The target is the decaheme cytochrome c MtrA from the Bacteroidota/Chlorobiota group.

Target sequence: MNEKELTELMMGLKDKGLTVAFAESCTAGMLASEFVKAKGSSEVLKGSLVVYQPEVKQKLLGVKKETLDLYTAESQQVTNELVMGLRKLLGADISIATTGLAGPGGSETEEKPVGTMFVSFLYDGKAEEFREVFKGNTESVRKQLVDFIFDKLKGVVEQHYNR

Starting binder sequence: MTIDERLARALEEIFGEPMPDEVVASMLSFWRTTDDGAAKEFTVSSTRTLRFTGSFLRSLARQLGVTPPRRR

Modelled complex:
Amino acid sequence: MNEKELTELMMGLKDKGLTVAFAESCTAGMLASEFVKAKGSSEVLKGSLVVYQPEVKQKLLGVKKETLDLYTAESQQVTNELVMGLRKLLGADISIATTGLAGPGGSETEEKPVGTMFVSFLYDGKAEEFREVFKGNTESVRKQLVDFIFDKLKGVVEQHYNR
Amino acid sequence: MTIDERLARALEEIFGEPMPDEVVASMLSFWRTTDDGAAKEFTVSSTRTLRFTGSFLRSLARQLGVTPPRRR
Repeated sequence: MNEKELTELMMGLKDKGLTVAFAESCTAGMLASEFVKAKGSSEVLKGSLVVYQPEVKQKLLGVKKETLDLYTAESQQVTNELVMGLRKLLGADISIATTGLAGPGGSETEEKPVGTMFVSFLYDGKAEEFREVFKGNTESVRKQLVDFIFDKLKGVVEQHYNR
Repeated sequence: MTIDERLARALEEIFGEPMPDEVVASMLSFWRTTDDGAAKEFTVSSTRTLRFTGSFLRSLARQLGVTPPRRR
């Protein structure tokens, strides 16, 4: 998503009076940093939490230890719990959480290779889940994840808040 | 507290409004019978509809320590 497209998204969110919050892991603050490059972000972004280590996911957003043990920190199940905790904590209209494997040395397997990313959206009583595998180095896969999230957020605004 | 009451309370905390008993029962039934990817809508009121996948609802139930009742 280019700067013009992001600005159009931000103005759409602002004009509808919608707030957005993030829970980030492997993006390490990049999601919020890229989001605020657009004009109008100060009225839209409620906040972002970087919940990098598994214990921080538990302490700040209420992820269960059992879920971390069963599924690892990079899983749809943990990401769903992050977005639920984020909604409770910040109360934004649109809550978005992500986990994933931006580089090697984590929980990667043959079925969950490096580049695997999980996303959860919670908005207007609806939950949407995404699993994607991005190719490239660490920086590239983080940027692809950020662009994917912004593209999906655009779809949410156009399809579910267009009245 | 019962399973139904726990789920109702958690949904109210997340979404800011009380959940009718029949909606909670419908969610628990859906959780027991559905695949992870399937989604269902739950009409809470004339102005409010919730929509969850089986996977998301199981994540919510697991977080609450809830095992849904048997279907019969």

All structures and binding outcomes here are computed predictions, with no measurements behind them.

## Step 1: E13N and R51D

In the starting binder, Glu13 in helix 1 formed a salt bridge with target Lys88, while Arg51 in strand 2 paired its backbone with target Gly125 and Ala127. With E13N and R51D, predicted binding was weaker, so the starting design remained the current lead.

Asp51 kept the backbone pairing and added a salt bridge to target Lys126, but Asn13 hardly reached Lys88. The new charge pair may not have made up for the lost one.

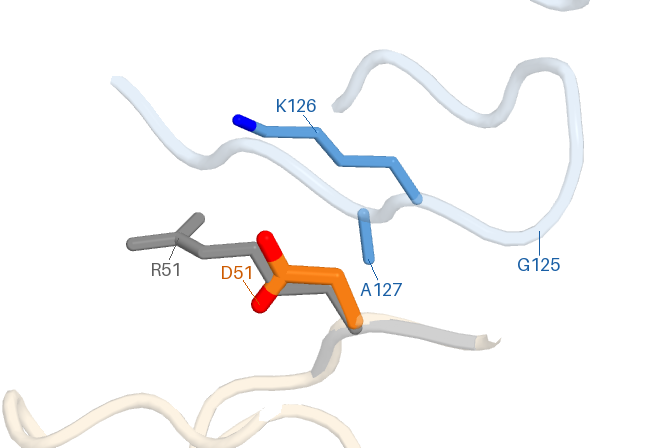
R51D beside target Gly125, Lys126 and Ala127, with the old side chain gray, the new one orange and target residues blue. In every panel, a dashed line is a polar contact in that particular model; the text counts only contacts that most of the models share.

## Step 2: R48Q, F52Y and S55D

These swaps replaced Arg48, which grazed target Asp124 and Gly125; Phe52, which rested on target Ala127; and Ser55, which hydrogen-bonded to target Glu129. The modelled interface deteriorated.

Tyr52 gained a hydrogen bond to the target's Gly125 backbone, but Asp55 no longer engaged Glu129, and binder Phe15 lost contact with target Leu122. Repulsion between the carboxylates of Asp55 and Glu129 was one plausible cost.

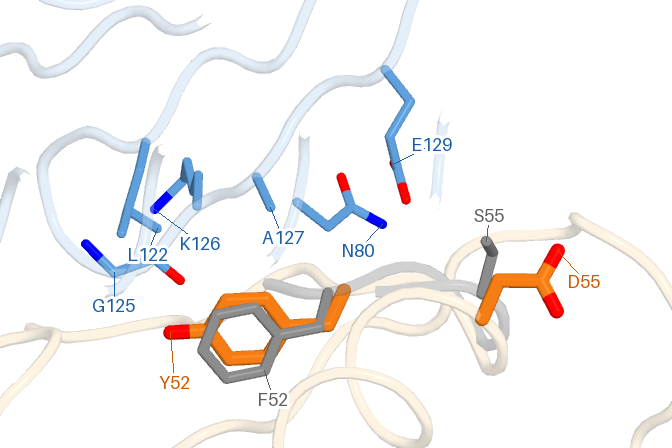
F52Y and S55D near target Asn80, Gly125, Ala127 and Glu129.

## Step 3: R48I and Q63E

R48I altered the same lightly engaged arginine. Q63E changed a helix 3 glutamine that hydrogen-bonded to the target's Gly62 backbone and lay against Lys64 and Glu81. Predicted binding was greatly reduced.

The binder could not be placed reliably, leaving no new contacts to inspect. Unlike glutamine, charged glutamate cannot donate a side-chain hydrogen bond, and it may also have been repelled by target Glu81.

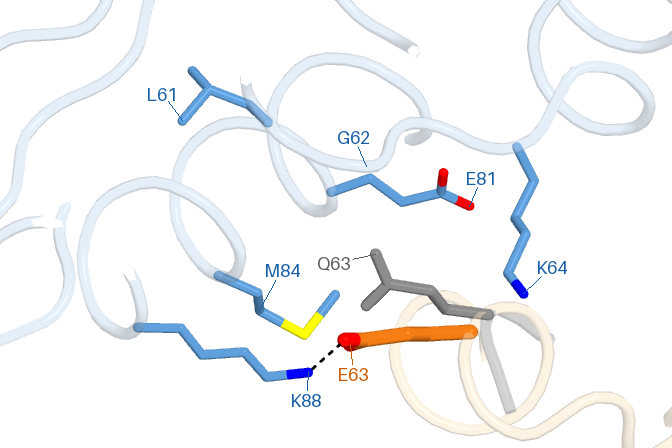
Q63E with target Gly62, Lys64 and Glu81.

## Step 4: R51V and F52S

Both swaps fell in strand 2, where Arg51 lay along target Lys126 and Phe52 met target Ala127. The variant was expected to be a weaker binder.

Its position on the target was uncertain. Valine generally suits a strand, so suspicion fell more on the small, polar serine, which removed hydrophobic bulk, but the two effects were not separated.

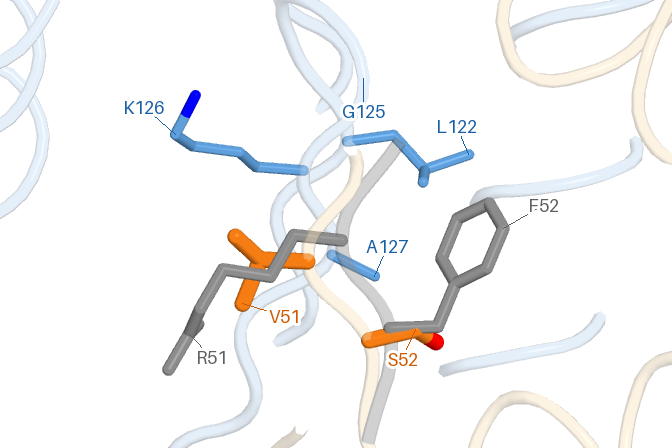
R51V and F52S alongside target Leu122, Gly125, Lys126 and Ala127.

## Step 5: F15L, L50E and F56N

Binder Phe15 contacted target Leu122 and Gly125, Leu50 also met Gly125, and Phe56 sat among target Asn80, Met84, Leu122 and Ala127. Together, F15L, L50E and F56N were predicted to be strongly deleterious.

No dependable bound arrangement emerged. Shrinking one nonpolar side chain and making the others polar probably left the target's hydrophobic patch poorly covered, sacrificing the benefit of burying it away from water.

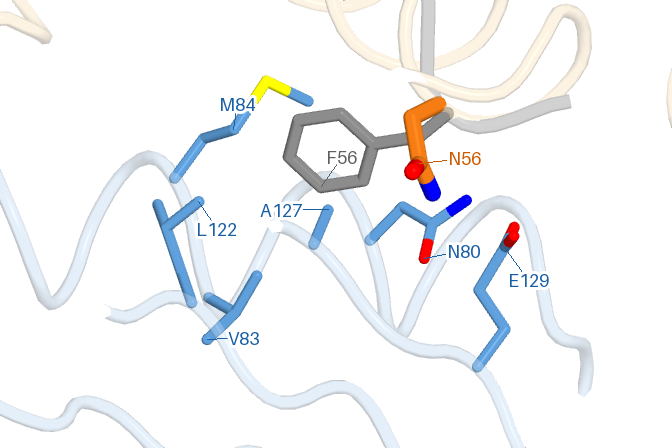
F56N, laid onto the earlier design's pose, among target Asn80, Met84, Leu122 and Ala127.

## Step 6: S55R, F56Y and Q63Y

This step enlarged three helix 3 residues: Ser55 by target Glu129, Phe56 on the hydrophobic patch and Gln63 by target Gly62. Predicted binding was reduced.

Arg55 formed a salt bridge with Glu129, Tyr56 hydrogen-bonded to target Ser120, and Tyr63 bonded to the backbone of target Leu61 instead of Gly62. However, the ring at 56 left target Leu122, and binder Arg62 lost target Tyr71. Polar groups must shed water to pair up, so the new bonds may have repaid too little for the disturbed packing.

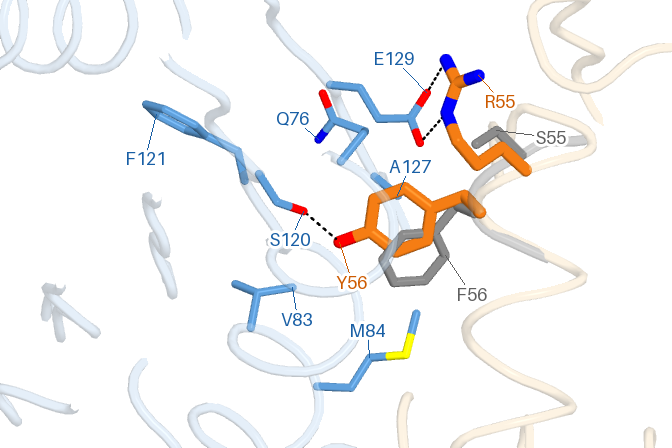
F56Y and S55R with target Gln76, Met84, Ser120 and Glu129.

## Step 7: I14P, R51K and L60K

Ile14 leaned on target Arg87 and Lys88, Arg51 on target Lys126, and Leu60 on target Met84. After I14P, R51K and L60K, predicted binding was far weaker.

The complex was too uncertain to interpret. R51K was chemically mild, leaving two likelier causes: proline, which lacks a backbone NH, could have distorted helix 1, and Lys60 put a charge where a nonpolar contact had been.

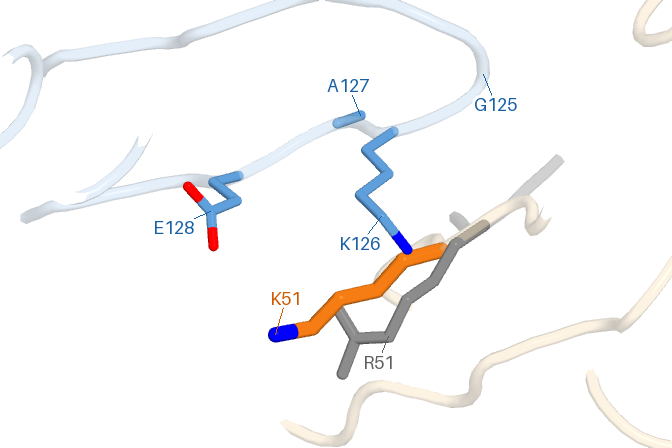
R51K next to target Gly125, Lys126, Ala127 and Glu128.

## Step 8: I14L and R62M

I14L changed the binder residue beside target Arg87 and Lys88, and R62M replaced an arginine hydrogen-bonded to target Tyr71. The modelled interface improved, and this variant became the current lead.

Leu14 kept the backbone hydrogen bond to Arg87 and additionally reached target Met84, while Met62 settled against target Glu66. Leucine branches farther from the backbone than isoleucine and favors helices, which may have given a better fit, although either swap could have supplied the gain.

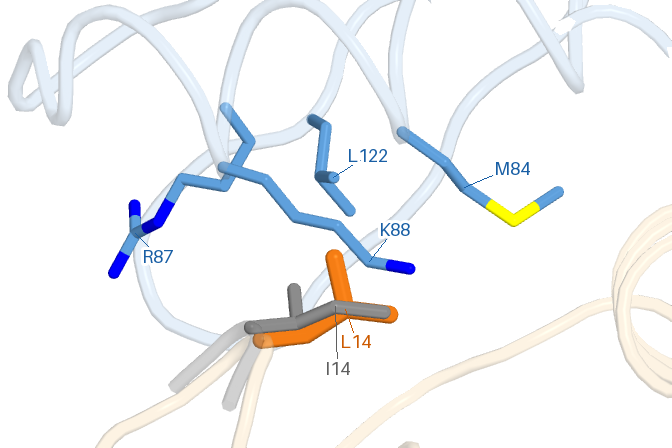
I14L among target Met84, Arg87, Lys88 and Leu122.

## Step 9: L14Q, F56L and S59W

In the current lead, Leu14 and Phe56 both touched target Met84, and Ser59 hydrogen-bonded to target Asn80. The variant carrying L14Q, F56L and S59W was expected to be a much weaker binder.

It had no trustworthy placement. Polar Gln14 and the smaller Leu56 may have eroded hydrophobic packing, while tryptophan may have been too large for the serine's space.

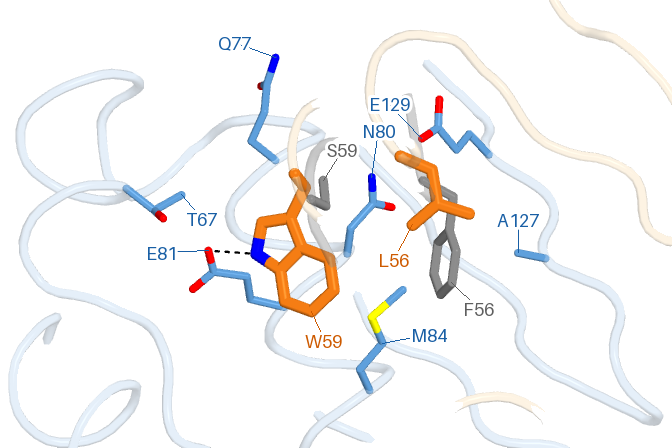
F56L and S59W near target Gln77, Asn80, Met84 and Ala127.

## Step 10: F15Y and F56I

These swaps changed the two binder phenylalanines that shared target Leu122. Predicted binding was sharply reduced.

With no well-defined complex, the cause remained an inference. Isoleucine is hydrophobic but may not have filled the space of a flat ring, and the hydroxyl of Tyr15 may have been awkward to bury.

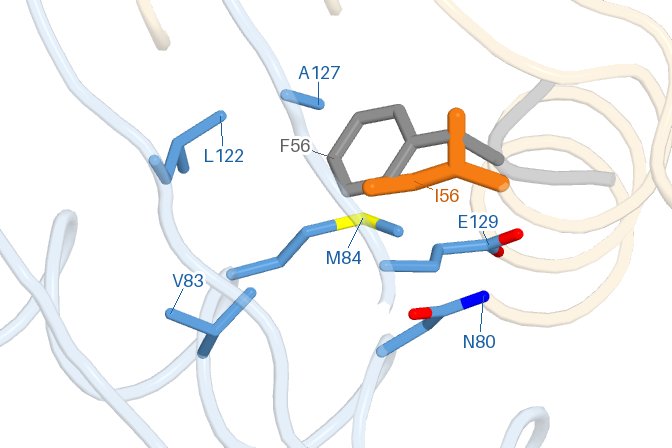
F56I with target Val83, Met84, Leu122 and Ala127.

## Step 11: E13Y, T53N and M62K

Glu13 paired with target Lys88, Thr53 hydrogen-bonded to target Glu129, and Met62 rested on target Glu66. The combination of E13Y, T53N and M62K was predicted to be highly deleterious.

Lys62 might have attracted Glu66, but no reliable structure was available to show it. As in step 1, removing the negative charge opposite target Lys88 was a possible contributor.

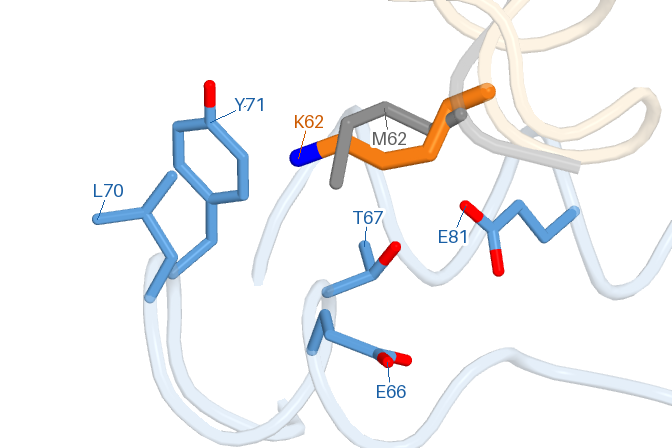
M62K near target Glu66, Thr67, Tyr71 and Glu81.

## Step 12: F15Y, S55T and M62N

Here the swaps affected Phe15 on target Leu122 and Gly125, Ser55 at target Glu129, and Met62 on target Glu66. The modelled interface deteriorated.

Tyr15 retained Gly125 but lost Leu122, Thr55 touched Glu129 without a hydrogen bond, and Asn62 bonded to target Thr67 and Glu81. Again, added polar bonds seemed a poor exchange for nonpolar contact.

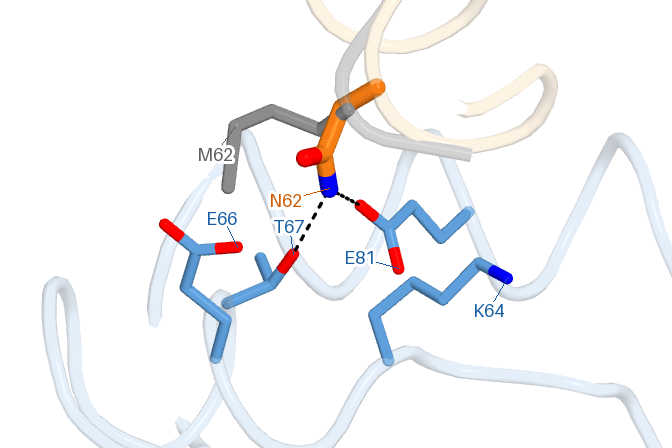
M62N beside target Lys64, Glu66, Thr67 and Glu81.

## Step 13: L50Q, S59A and L60P

Binder Leu50, Ser59 and Leu60 contacted target Gly125, Asn80 and Met84, respectively. With L50Q, S59A and L60P, predicted binding was much weaker.

The binding geometry was unresolved. Proline probably disrupted helix 3, and alanine lacked the hydroxyl for bonding to Asn80, though L50Q could also have contributed.

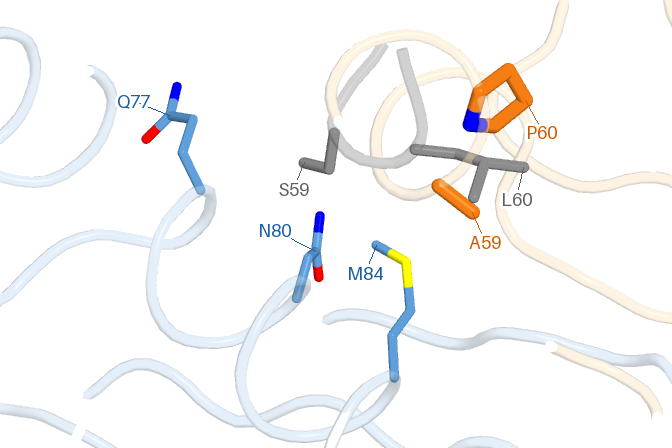
S59A and L60P, laid onto the earlier design's pose, with target Gln77, Asn80 and Met84.

## Step 14: F52M, T53S and S55T

Phe52 lay against target Gly125 and Ala127, while Thr53 and Ser55 both hydrogen-bonded to target Glu129. F52M, T53S and S55T were jointly predicted to be beneficial, and all entered the current lead.

Ser53 kept its bond to Glu129, but Met52 and Thr55 only brushed the target. The gains appeared elsewhere: binder Leu14 reached target Leu122, Arg48 bonded to the target's Asp124 backbone, and Thr49 bonded to target Lys126. Slimmer side chains on strand 2 may have let the binder settle differently. S55T had also appeared in step 12, a reminder that a group's outcome says little about any one member.

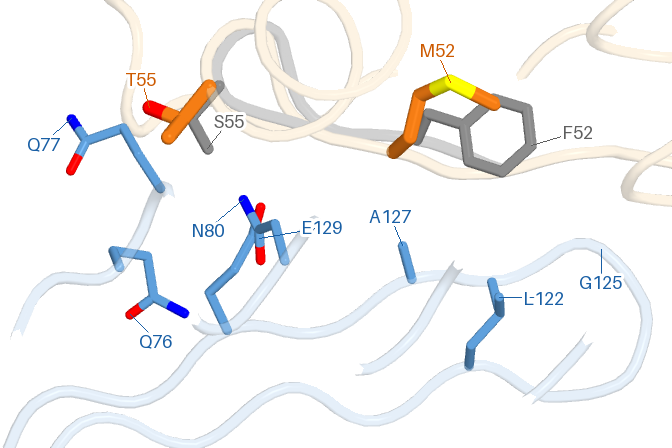
S55T and F52M near target Gln76, Asn80, Ala127 and Glu129.

## Step 15: E12V, T49S and Q63V

Binder Glu12 had no lasting target contact, Thr49 hydrogen-bonded to target Lys126, and Gln63 bonded to target Glu81 and the Gly62 backbone. E12V, T49S and Q63V reduced predicted binding.

Val12 stayed off the interface, Ser49 made only glancing contacts, and Val63 touched Glu81 without the glutamine's hydrogen bonds. Binder Leu14 also lost packing against target Arg87 and Leu122, and Arg48 lost its bond to target Asp124. Removing polar anchors may thus have loosened the wider interface.

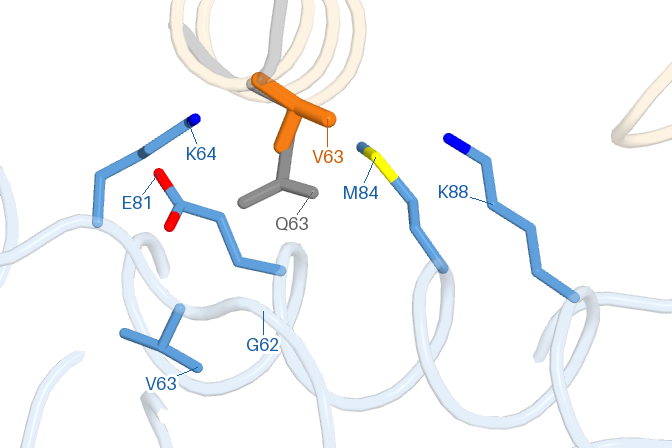
Q63V with target Gly62, Lys64, Glu81 and Met84.

## Step 16: R9A and A61M

Neither Arg9 in the binder's helix 1 nor Ala61 in helix 3 touched the target consistently. With R9A and A61M, predicted binding was improved, and both swaps were kept.

The new residues made no persistent target contact either, and binder Thr49 lost its bond to target Lys126. The contacts did not explain the gain; an effect on the binder's own fold was one possibility.

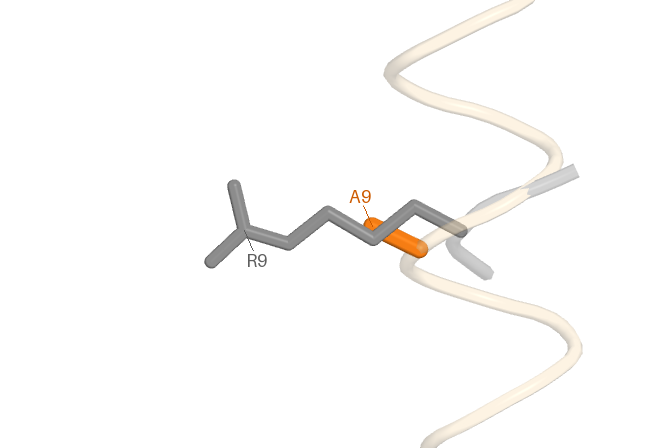
R9A, with no target residue close enough to be drawn.

## The final design

The best design overall carried R9A, I14L, F52M, T53S, S55T, A61M and R62M. Its interface was modelled with confidence, and it was expected to be a much stronger binder than the starting design.

Final binder sequence: MTIDERLAAALEELFGEPMPDEVVASMLSFWRTTDDGAAKEFTVSSTRTLRMSGTFLRSLMMQLGVTPPRRR

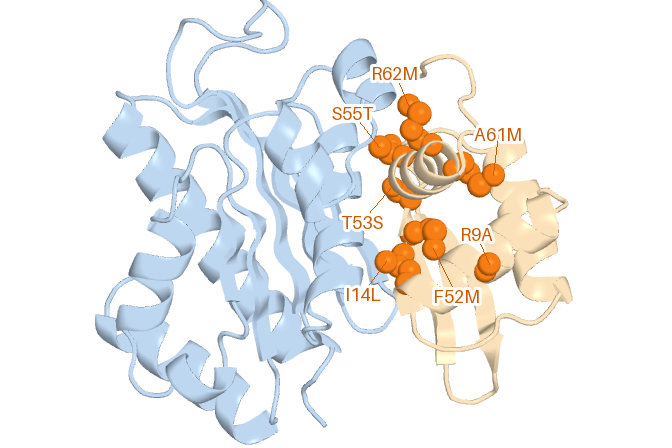
The whole final complex, with the target pale blue, the binder pale orange and side chains that differ from the start as orange spheres.

The predictions favored a hydrophobic center over target Met84 and Leu122, supplied by binder Leu14, Phe15, Phe56 and Leu60. Every variant that replaced either phenylalanine fared worse, although always alongside other swaps. Next to this center, the backbone of binder Arg51 paired with target Gly125 and Ala127, flanked by nonpolar Leu50 and Met52.

Around it, the models favored well-matched polar partners: an acid at binder position 13 for target Lys88, arginine at 48 for Asp124, small hydroxyl side chains at 53 and 59 for Glu129 and Asn80, and glutamine at 63 for Gly62 and Glu81. A small neutral residue at 55 and methionine at 62 completed the preferred face.

The predictions argued against proline in the contacting helices, polar replacements in the hydrophobic center, charge at 55 or 63, and bulk at 59. They also warned against trading established packing for an extra hydrogen bond or salt bridge.